Client: The target is the PilN domain-containing protein from Kluyvera intermedia.

Target sequence: MSQQLAERVQQRNAQRLQSAQLRQRQAGRQKTQAWSSRLTQLAEKLPAPAWLTALSYRDGVLSLTGTLTQFSAFSILDEGFASVADFLSGQAEKIQRDSEGLWLFEYQLREDVGYETP

Starting minibinder: MTIEEIKKIIEEGDEDLLEKLKEYFASSENIYEQIIFFVESGLDVVEVAEAIIKFYKKFEEKQ

Modelled complex:
Amino acid sequence: MSQQLAERVQQRNAQRLQSAQLRQRQAGRQKTQAWSSRLTQLAEKLPAPAWLTALSYRDGVLSLTGTLTQFSAFSILDEGFASVADFLSGQAEKIQRDSEGLWLFEYQLREDVGYETP
Amino acid sequence: MTIEEIKKIIEEGDEDLLEKLKEYFASSENIYEQIIFFVESGLDVVEVAEAIIKFYKKFEEKQ
């Protein structure tokens, strides 16, 4: 009785672990698929005077780093990014002119998870 | 996760994708760091690499 119960518990725990691992992989692929669409939309909103040099994503925040040949392009970028689904309103963390006359920027977009995942 | 681990996973999943990364971002390790940030947030390595390449290609086509 006691040994058979322990074996059943062990089997159930192994099944729970396998199921959790499968769900984690499926969630990771599903998240990644959504990110492909998000990045495509973001790329479509970038104005021609803007160049991106880096992406980072951590703790629900997407950071885009790049340069502008004209400061006026920033407002176009800001407005365009505000229209992308799945993000809360973004904001510039940094805009400054470099030694070559380009405008360096870092723009942050927070993932909109709080509205859809209670 | 290290850059070497990312490269190995990409090579094992899609060898052509690894060659595209090397060719498109020649000698720059920065692209692998970008992939690592996304993967550490729970995203899949191979699919993230494809998404990032597609993103940069689409942006450059607008020029």
């Amino acid at each position: 009785m006691s040994q058979q119960l322990a074996e059943r518990v062990q089997q159930r725990n192994a099944q729970r672990l396998q199921s959790a691992q499968l769900r984690q992989r499926q969630a990771g692929r599903q998240k990644t698929q959504a990110w492909s669409s998000r990045l495509t939309q973001l790329a479509e909103k970038l104005p021609a005077p803007a160049w991106l040099t880096a992406l980072s994503y951590r703790d629900g925040v997407l950071s885009l780093t790049g340069t502008l040949t004209q400061f006026s392009a920033f407002s176009i970028l800001d407005e365009g990014f505000a229209s992308v689904a799945d993000f809360l309103s973004g904001q510039a963390e940094k805009i400054q002119r470099d030694s070559e006359g380009l405008w360096l920027f870092e723009y942050q977009l927070r993932e909109d998870v709080g509205y859809e995942t209670p | 996760m290290t850059i070497e681990e990312i490269k190995k996973i990409i090579e094992e999943g899609d060898e052509d994708l690894l060659e595209k990364l090397k060719e498109y971002f020649a000698s720059s390790e920065n692209i692998y760091e970008q992939i690592i940030f996304f993967v550490e947030s729970g995203l899949d390595v191979v699919e993230v690499a494809e998404a990032i390449i597609k993103f940069y290609k689409k942006f450059e086509e607008k020029q």

Consultant: All structures and binding outcomes here are computed predictions, not laboratory measurements.

Client: The first variant is S27G. The binder's Ser27 sits in a loop, with no steady contact with the target. What happens?

Consultant: It is predicted to bind better and becomes the running best. Gly27 makes no steady contact either, and binder Asn30 loses its hydrogen bond to the backbone of target Thr53. The contacts don't explain the gain, though glycine may suit the loop's shape.

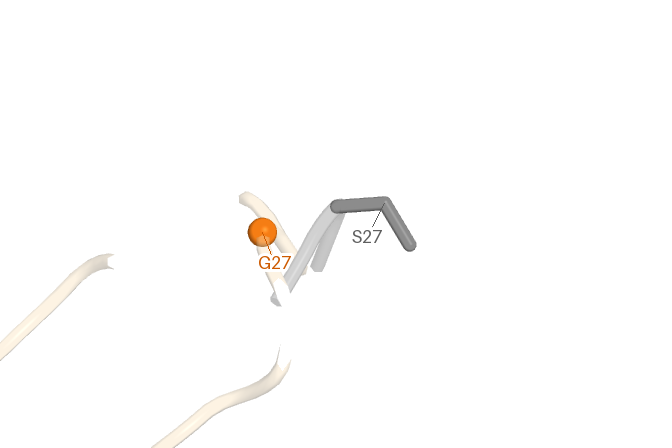
S27G, with the old side chain gray and the new one orange; target residues, blue in other close-ups, are too distant to appear. Each close-up shows one of several predicted models, with close polar atoms joined by dashes; only those that persist from model to model count as bonds in the text.

Client: What about G42L? The binder's loop residue Gly42 only grazes target Gly28.

Consultant: Predicted binding is far worse, and the binder has no reliable placement. Glycine allows backbone angles that leucine disfavors, and this loop may need them.

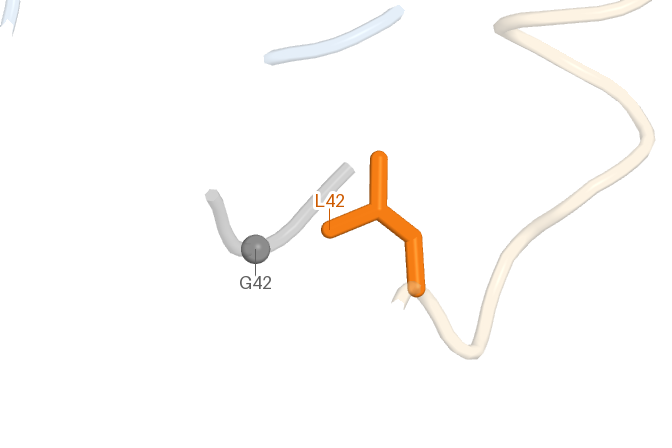
G42L laid onto the earlier design's pose, with no target residue near enough to draw.

Client: V48I+A51E changes the binder's fourth helix, where Val48 touches target Thr32 and Ala51 touches target Ser36. How does it fare?

Consultant: The pair is predicted to bind far better and joins S27G in the running best. Ile48 reaches target Trp35 as well as Thr32, and Glu51 adds a hydrogen bond to its contact with Ser36. Binder Phe59 loses contact with target Leu52. Fuller packing and the new bond could both help, but this variant cannot separate them.

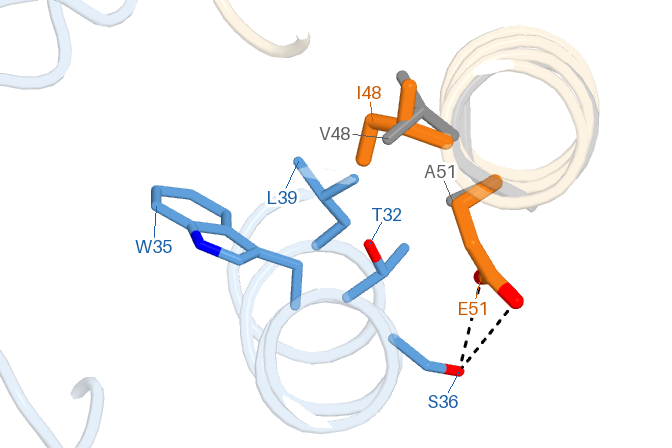
V48I+A51E beside target Thr32, Trp35, Ser36 and Leu39.

Client: And D44L? The binder's loop residue Asp44 rests against target Arg29, and its backbone hydrogen-bonds to target Thr32.

Consultant: This variant is predicted to bind far worse, with no dependable bound arrangement. Leucine could still offer the backbone bond, so the loss probably lies with the side chain. Aspartate may complement the positive arginine and stabilize the start of the binder's next helix.

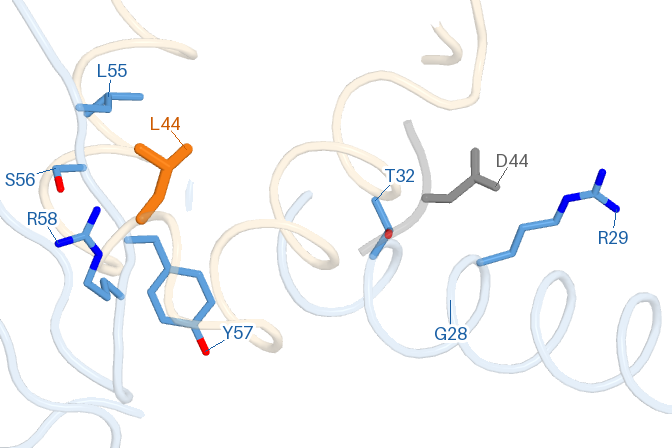
D44L laid onto the earlier design's pose, with target residues including Gly28, Arg29 and Thr32.

Client: What does K62A do? Lys62, in the binder's fourth helix, hydrogen-bonds to the backbone of target Ala43, Glu44 and Leu46.

Consultant: It makes predicted binding worse, so lysine stays. Ala62 has no lasting contact, although binder Phe59 regains target Leu52. Lysine's amino group probably caps the exposed carbonyls at the end of the target helix, which alanine cannot do.

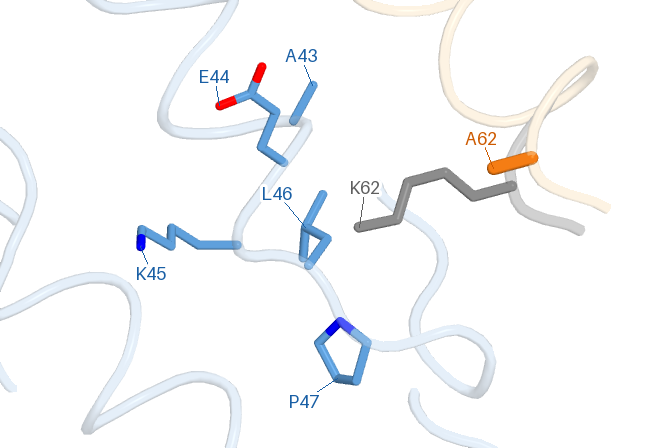
K62A with the target stretch from Ala43 to Pro47.

Client: Consider F38M+F55L. Phe38, in the binder's third helix, contacts target Trp35, Leu55, Tyr57 and Leu62. Phe55, in the fourth, contacts target Leu39, Leu42, Ala43, Leu46, Leu52 and Leu55.

Consultant: The prediction is far worse binding, and the binder's position becomes uncertain. Both replacements are hydrophobic, but they may not fill these broad patches as the rings do. Either change or both could be responsible.

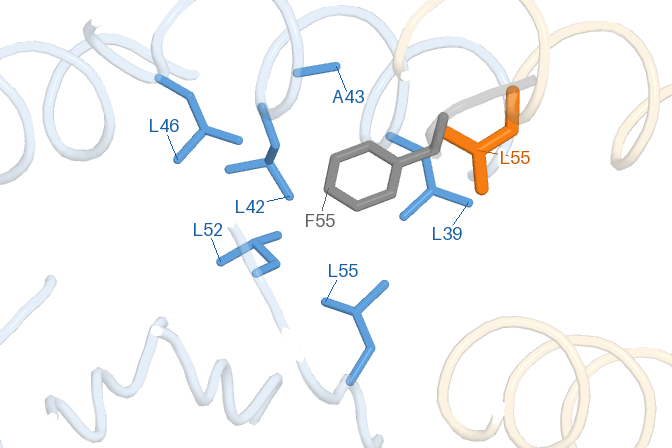
The F55L change among target Leu39, Leu42, Ala43, Leu46, Leu52 and Leu55.

Client: How about I48M? The binder's Ile48 lies against target Thr32 and Trp35.

Consultant: With methionine, the design is predicted to bind worse. Met48 touches the same residues, and binder Asp44 even gains a salt bridge to target Arg25, so the contacts don't account for the decline. A flexible side chain may fit less snugly than isoleucine, which is kept.

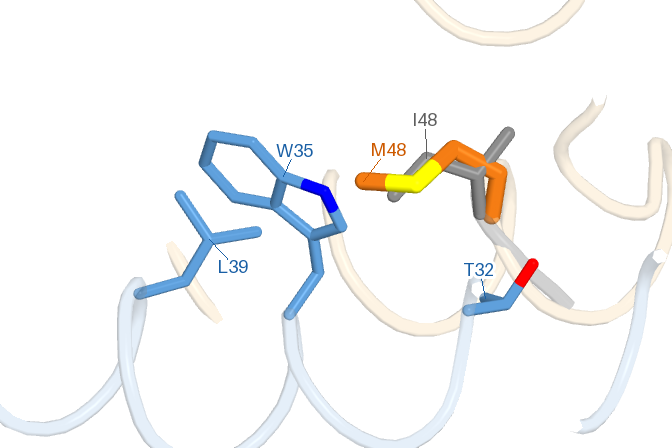
I48M next to target Thr32, Trp35 and Leu39.

Client: L43Y changes a binder loop residue that touches target Lys31, Thr32, Trp35 and Tyr57. What follows?

Consultant: Binding is expected to be far worse, and no convincing complex emerges. Leucine seems to fit a confined, largely nonpolar space that may not accommodate tyrosine's ring and hydroxyl.

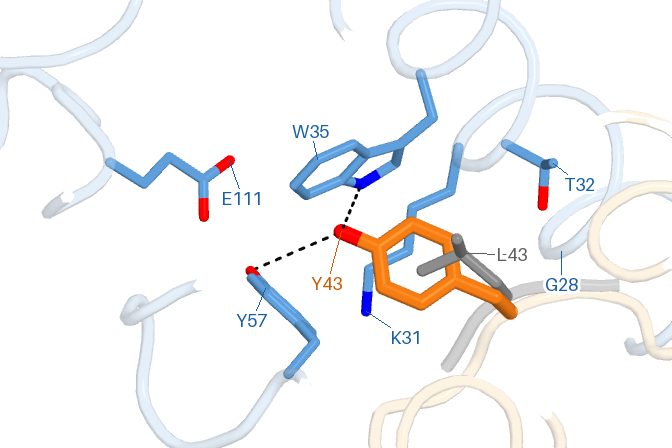
L43Y with target residues including Lys31, Thr32, Trp35 and Tyr57.

Client: Q34A+F37S is in the binder's third helix. Gln34 touches target Ala54 and hydrogen-bonds to the backbone of target Leu55, while Phe37 lies over target Ser56 and Arg58. What is the result?

Consultant: This pair is predicted to bind far worse. Ala34 touches Leu55 without the hydrogen bond, and Ser37 trades the ring's contacts for a bond to the backbone of target Tyr57. That bond apparently cannot make up for the losses along the target strand, though each change's share is unclear.

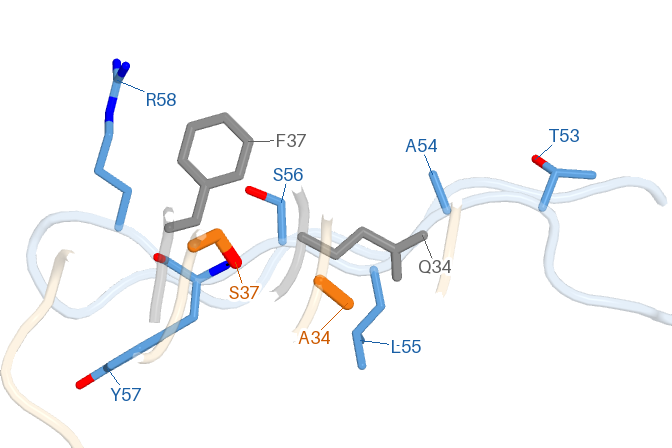
Q34A+F37S along target Thr53 to Arg58.

Client: What of E51Q? The binder's Glu51 touches target Ser36 and hydrogen-bonds to it.

Consultant: Far worse binding is predicted, with no trustworthy placement. Glutamine is similar in size and can also form hydrogen bonds, so glutamate's charge may matter, perhaps by making it a stronger acceptor for serine. Earlier designs dock with alanine here, however, so charge is not a strict requirement.

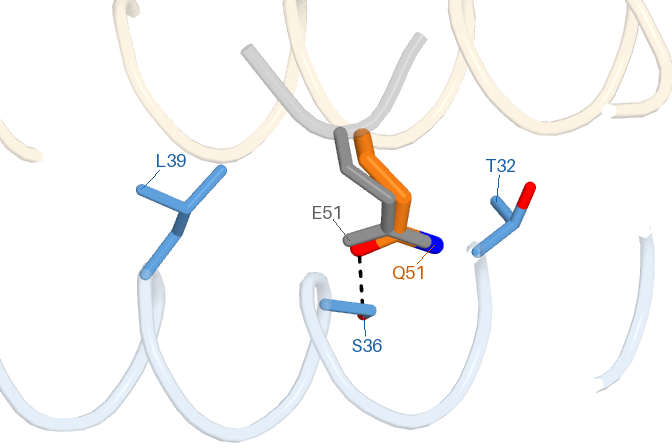
E51Q near target Thr32, Ser36 and Leu39.

Client: And I48L, where the binder's isoleucine meets target Thr32 and Trp35?

Consultant: That is predicted to bind far worse, leaving the bound arrangement unclear. Leucine has the same atoms as isoleucine but branches farther from the backbone. Together with the methionine result, this suggests that shape matters here beyond being hydrophobic.

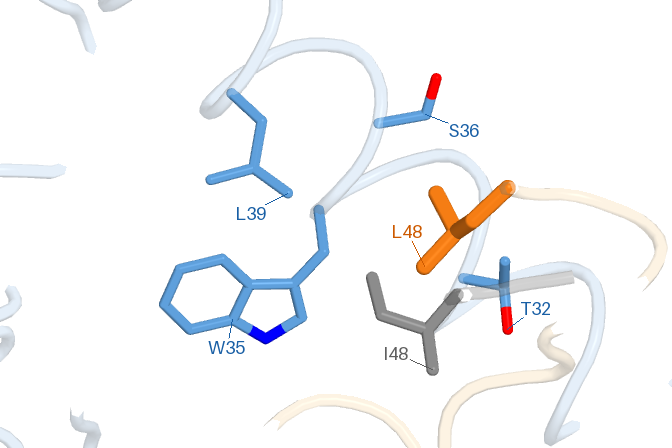
I48L alongside target Thr32, Trp35, Ser36 and Leu39.

Client: I48L+F55Y combines that change with one at binder Phe55, which sits among target Ala43 and leucines including Leu39 and Leu52. How does it compare with the running best?

Consultant: Its predicted binding is far worse, and the complex is again uncertain. Burying a hydroxyl among leucines could be costly, but I48L alone already does great harm, so tyrosine's own effect is unknown.

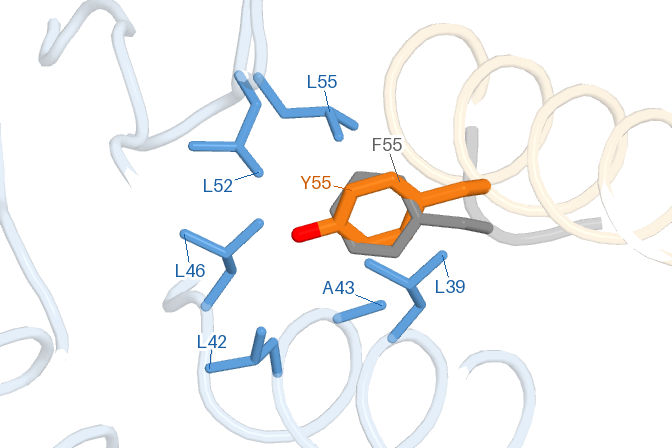
The F55Y change amid target Leu39, Leu42, Ala43, Leu46, Leu52 and Leu55.

Client: Take F55I+K62A. Binder Phe55 occupies that leucine-rich patch, and binder Lys62 bonds to the backbone at the target helix's end.

Consultant: The variant is expected to bind far worse and cannot be placed reliably. K62A alone has a milder cost, which suggests that isoleucine adds to the damage, perhaps by underfilling the patch.

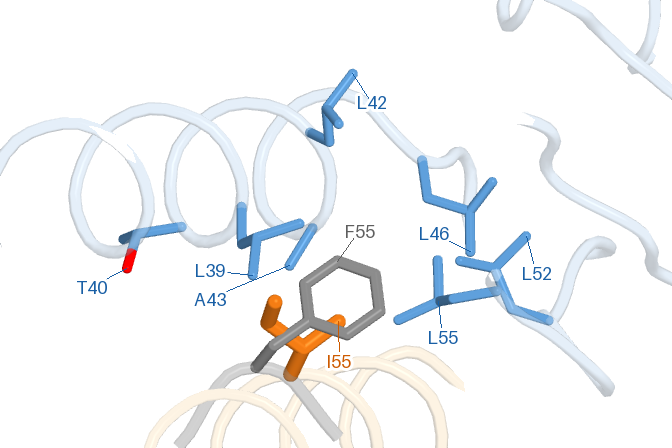
The F55I change with target residues including Leu39, Ala43, Leu52 and Leu55.

Client: What happens with L43E? The binder's Leu43 nestles against target Lys31, Thr32, Trp35 and Tyr57.

Consultant: Computed binding is far worse, with no well-defined docking. Although Lys31 might seem a partner for glutamate, burying a charge beside the aromatic rings probably costs too much. Like the tyrosine variant, this points to a compact, nonpolar side chain.

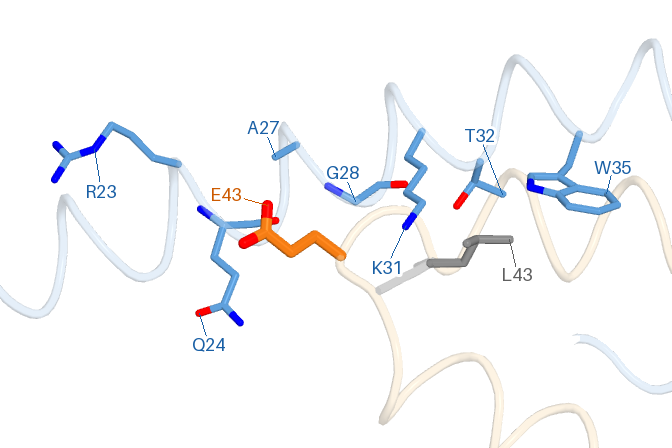
L43E laid onto the earlier design's pose, with target residues including Gly28, Lys31, Thr32 and Trp35.

Client: What about Q34A by itself? Binder Gln34 contacts target Ala54 and bonds to the backbone of target Leu55.

Consultant: It is predicted to bind far worse, and the binder's placement is unreliable. Losing the bond to the strand is a plausible cause. Q34A is thus damaging without F37S, while the effect of F37S alone remains open.

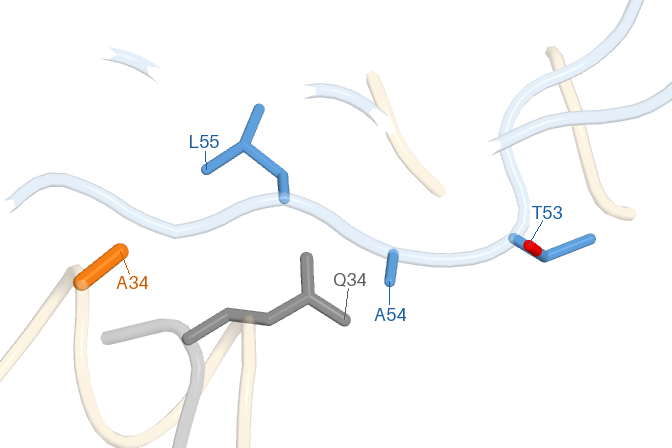
Q34A beside target Thr53, Ala54 and Leu55.

Client: And Q34M, replacing the same glutamine next to target Ala54 and Leu55?

Consultant: Here too the prediction is far worse binding, without a credible complex. Methionine has roughly glutamine's reach but lacks its amide. Taken with alanine, it suggests that the target backbone needs a hydrogen-bonding partner and that bulk is no substitute.

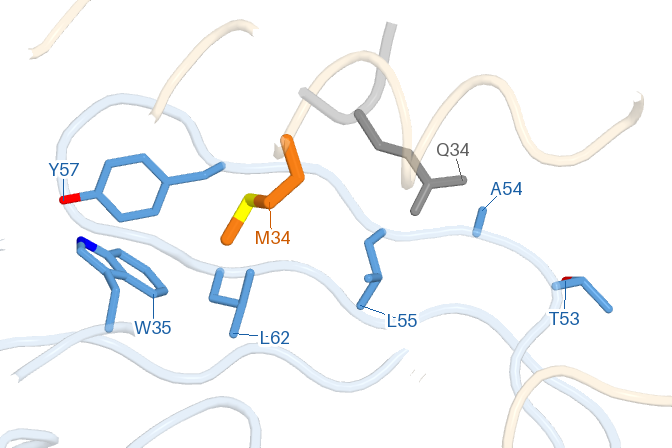
Q34M with target residues including Thr53, Ala54, Leu55 and Tyr57.

Client: F59L is in the binder's fourth helix, where Phe59 touches target Leu46, Ala50 and Trp51. How does it fare?

Consultant: It is predicted to bind better and becomes the running best. Leu59 keeps target Leu46, gives up Ala50 and Trp51, and picks up Ala43 and Leu52. The smaller side chain may settle more easily into the patch that binder Phe55 also occupies.

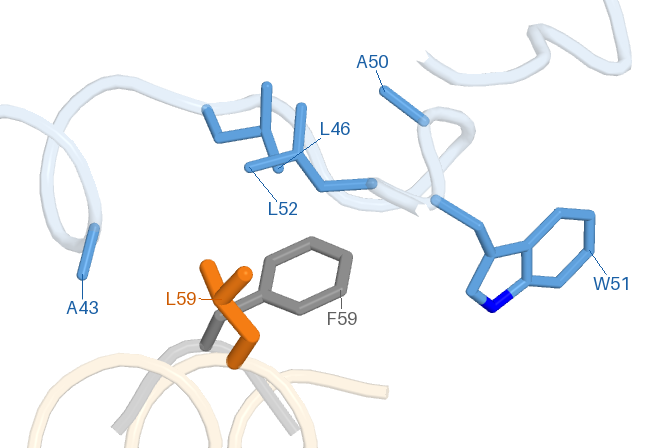
F59L among target Ala43, Leu46, Ala50, Trp51 and Leu52.

Client: Which design is best overall?

Consultant: The one carrying S27G+V48I+A51E+F59L. It is predicted to bind far better than the start, and its interface is modelled with confidence.

Its sequence: MTIEEIKKIIEEGDEDLLEKLKEYFAGSENIYEQIIFFVESGLDVVEIAEEIIKFYKKLEEKQ

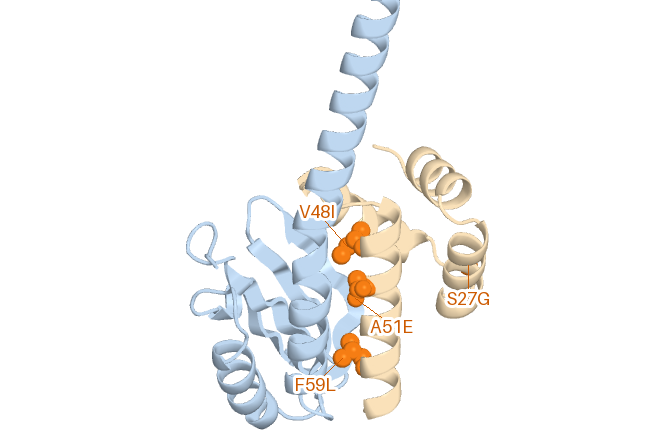
The whole final complex, with the target pale blue, the binder pale orange and side chains that differ from the start as orange spheres.

Client: So what does this target want from a binder?

Consultant: The predictions favor closely fitted hydrophobic side chains between the target's helix and strands. Around target Trp35, that means the binder's Phe38, Leu43 and Ile48. In the leucine-rich patch, it means binder Phe55 with the smaller Leu59 beside it. Binder Phe37 covers target Ser56, though the case for each of these phenylalanines rests on combined changes.

Around that core they favor specific polar partners on the binder: Gln34 for the backbone of target Leu55, Asp44 near target Arg29 and Thr32, Glu51 for target Ser36, and Lys62 for the end of the target helix. Glycine is preferred at binder loop positions 27 and 42, despite little or no target contact.

They argue against removing the binder's amide at 34 or lysine at 62, placing leucine at 42 or 44, putting tyrosine or glutamate at 43, and swapping Glu51 for glutamine. Even leucine or methionine in place of Ile48 is predicted to bind worse, so a side chain's shape appears to count along with its chemistry.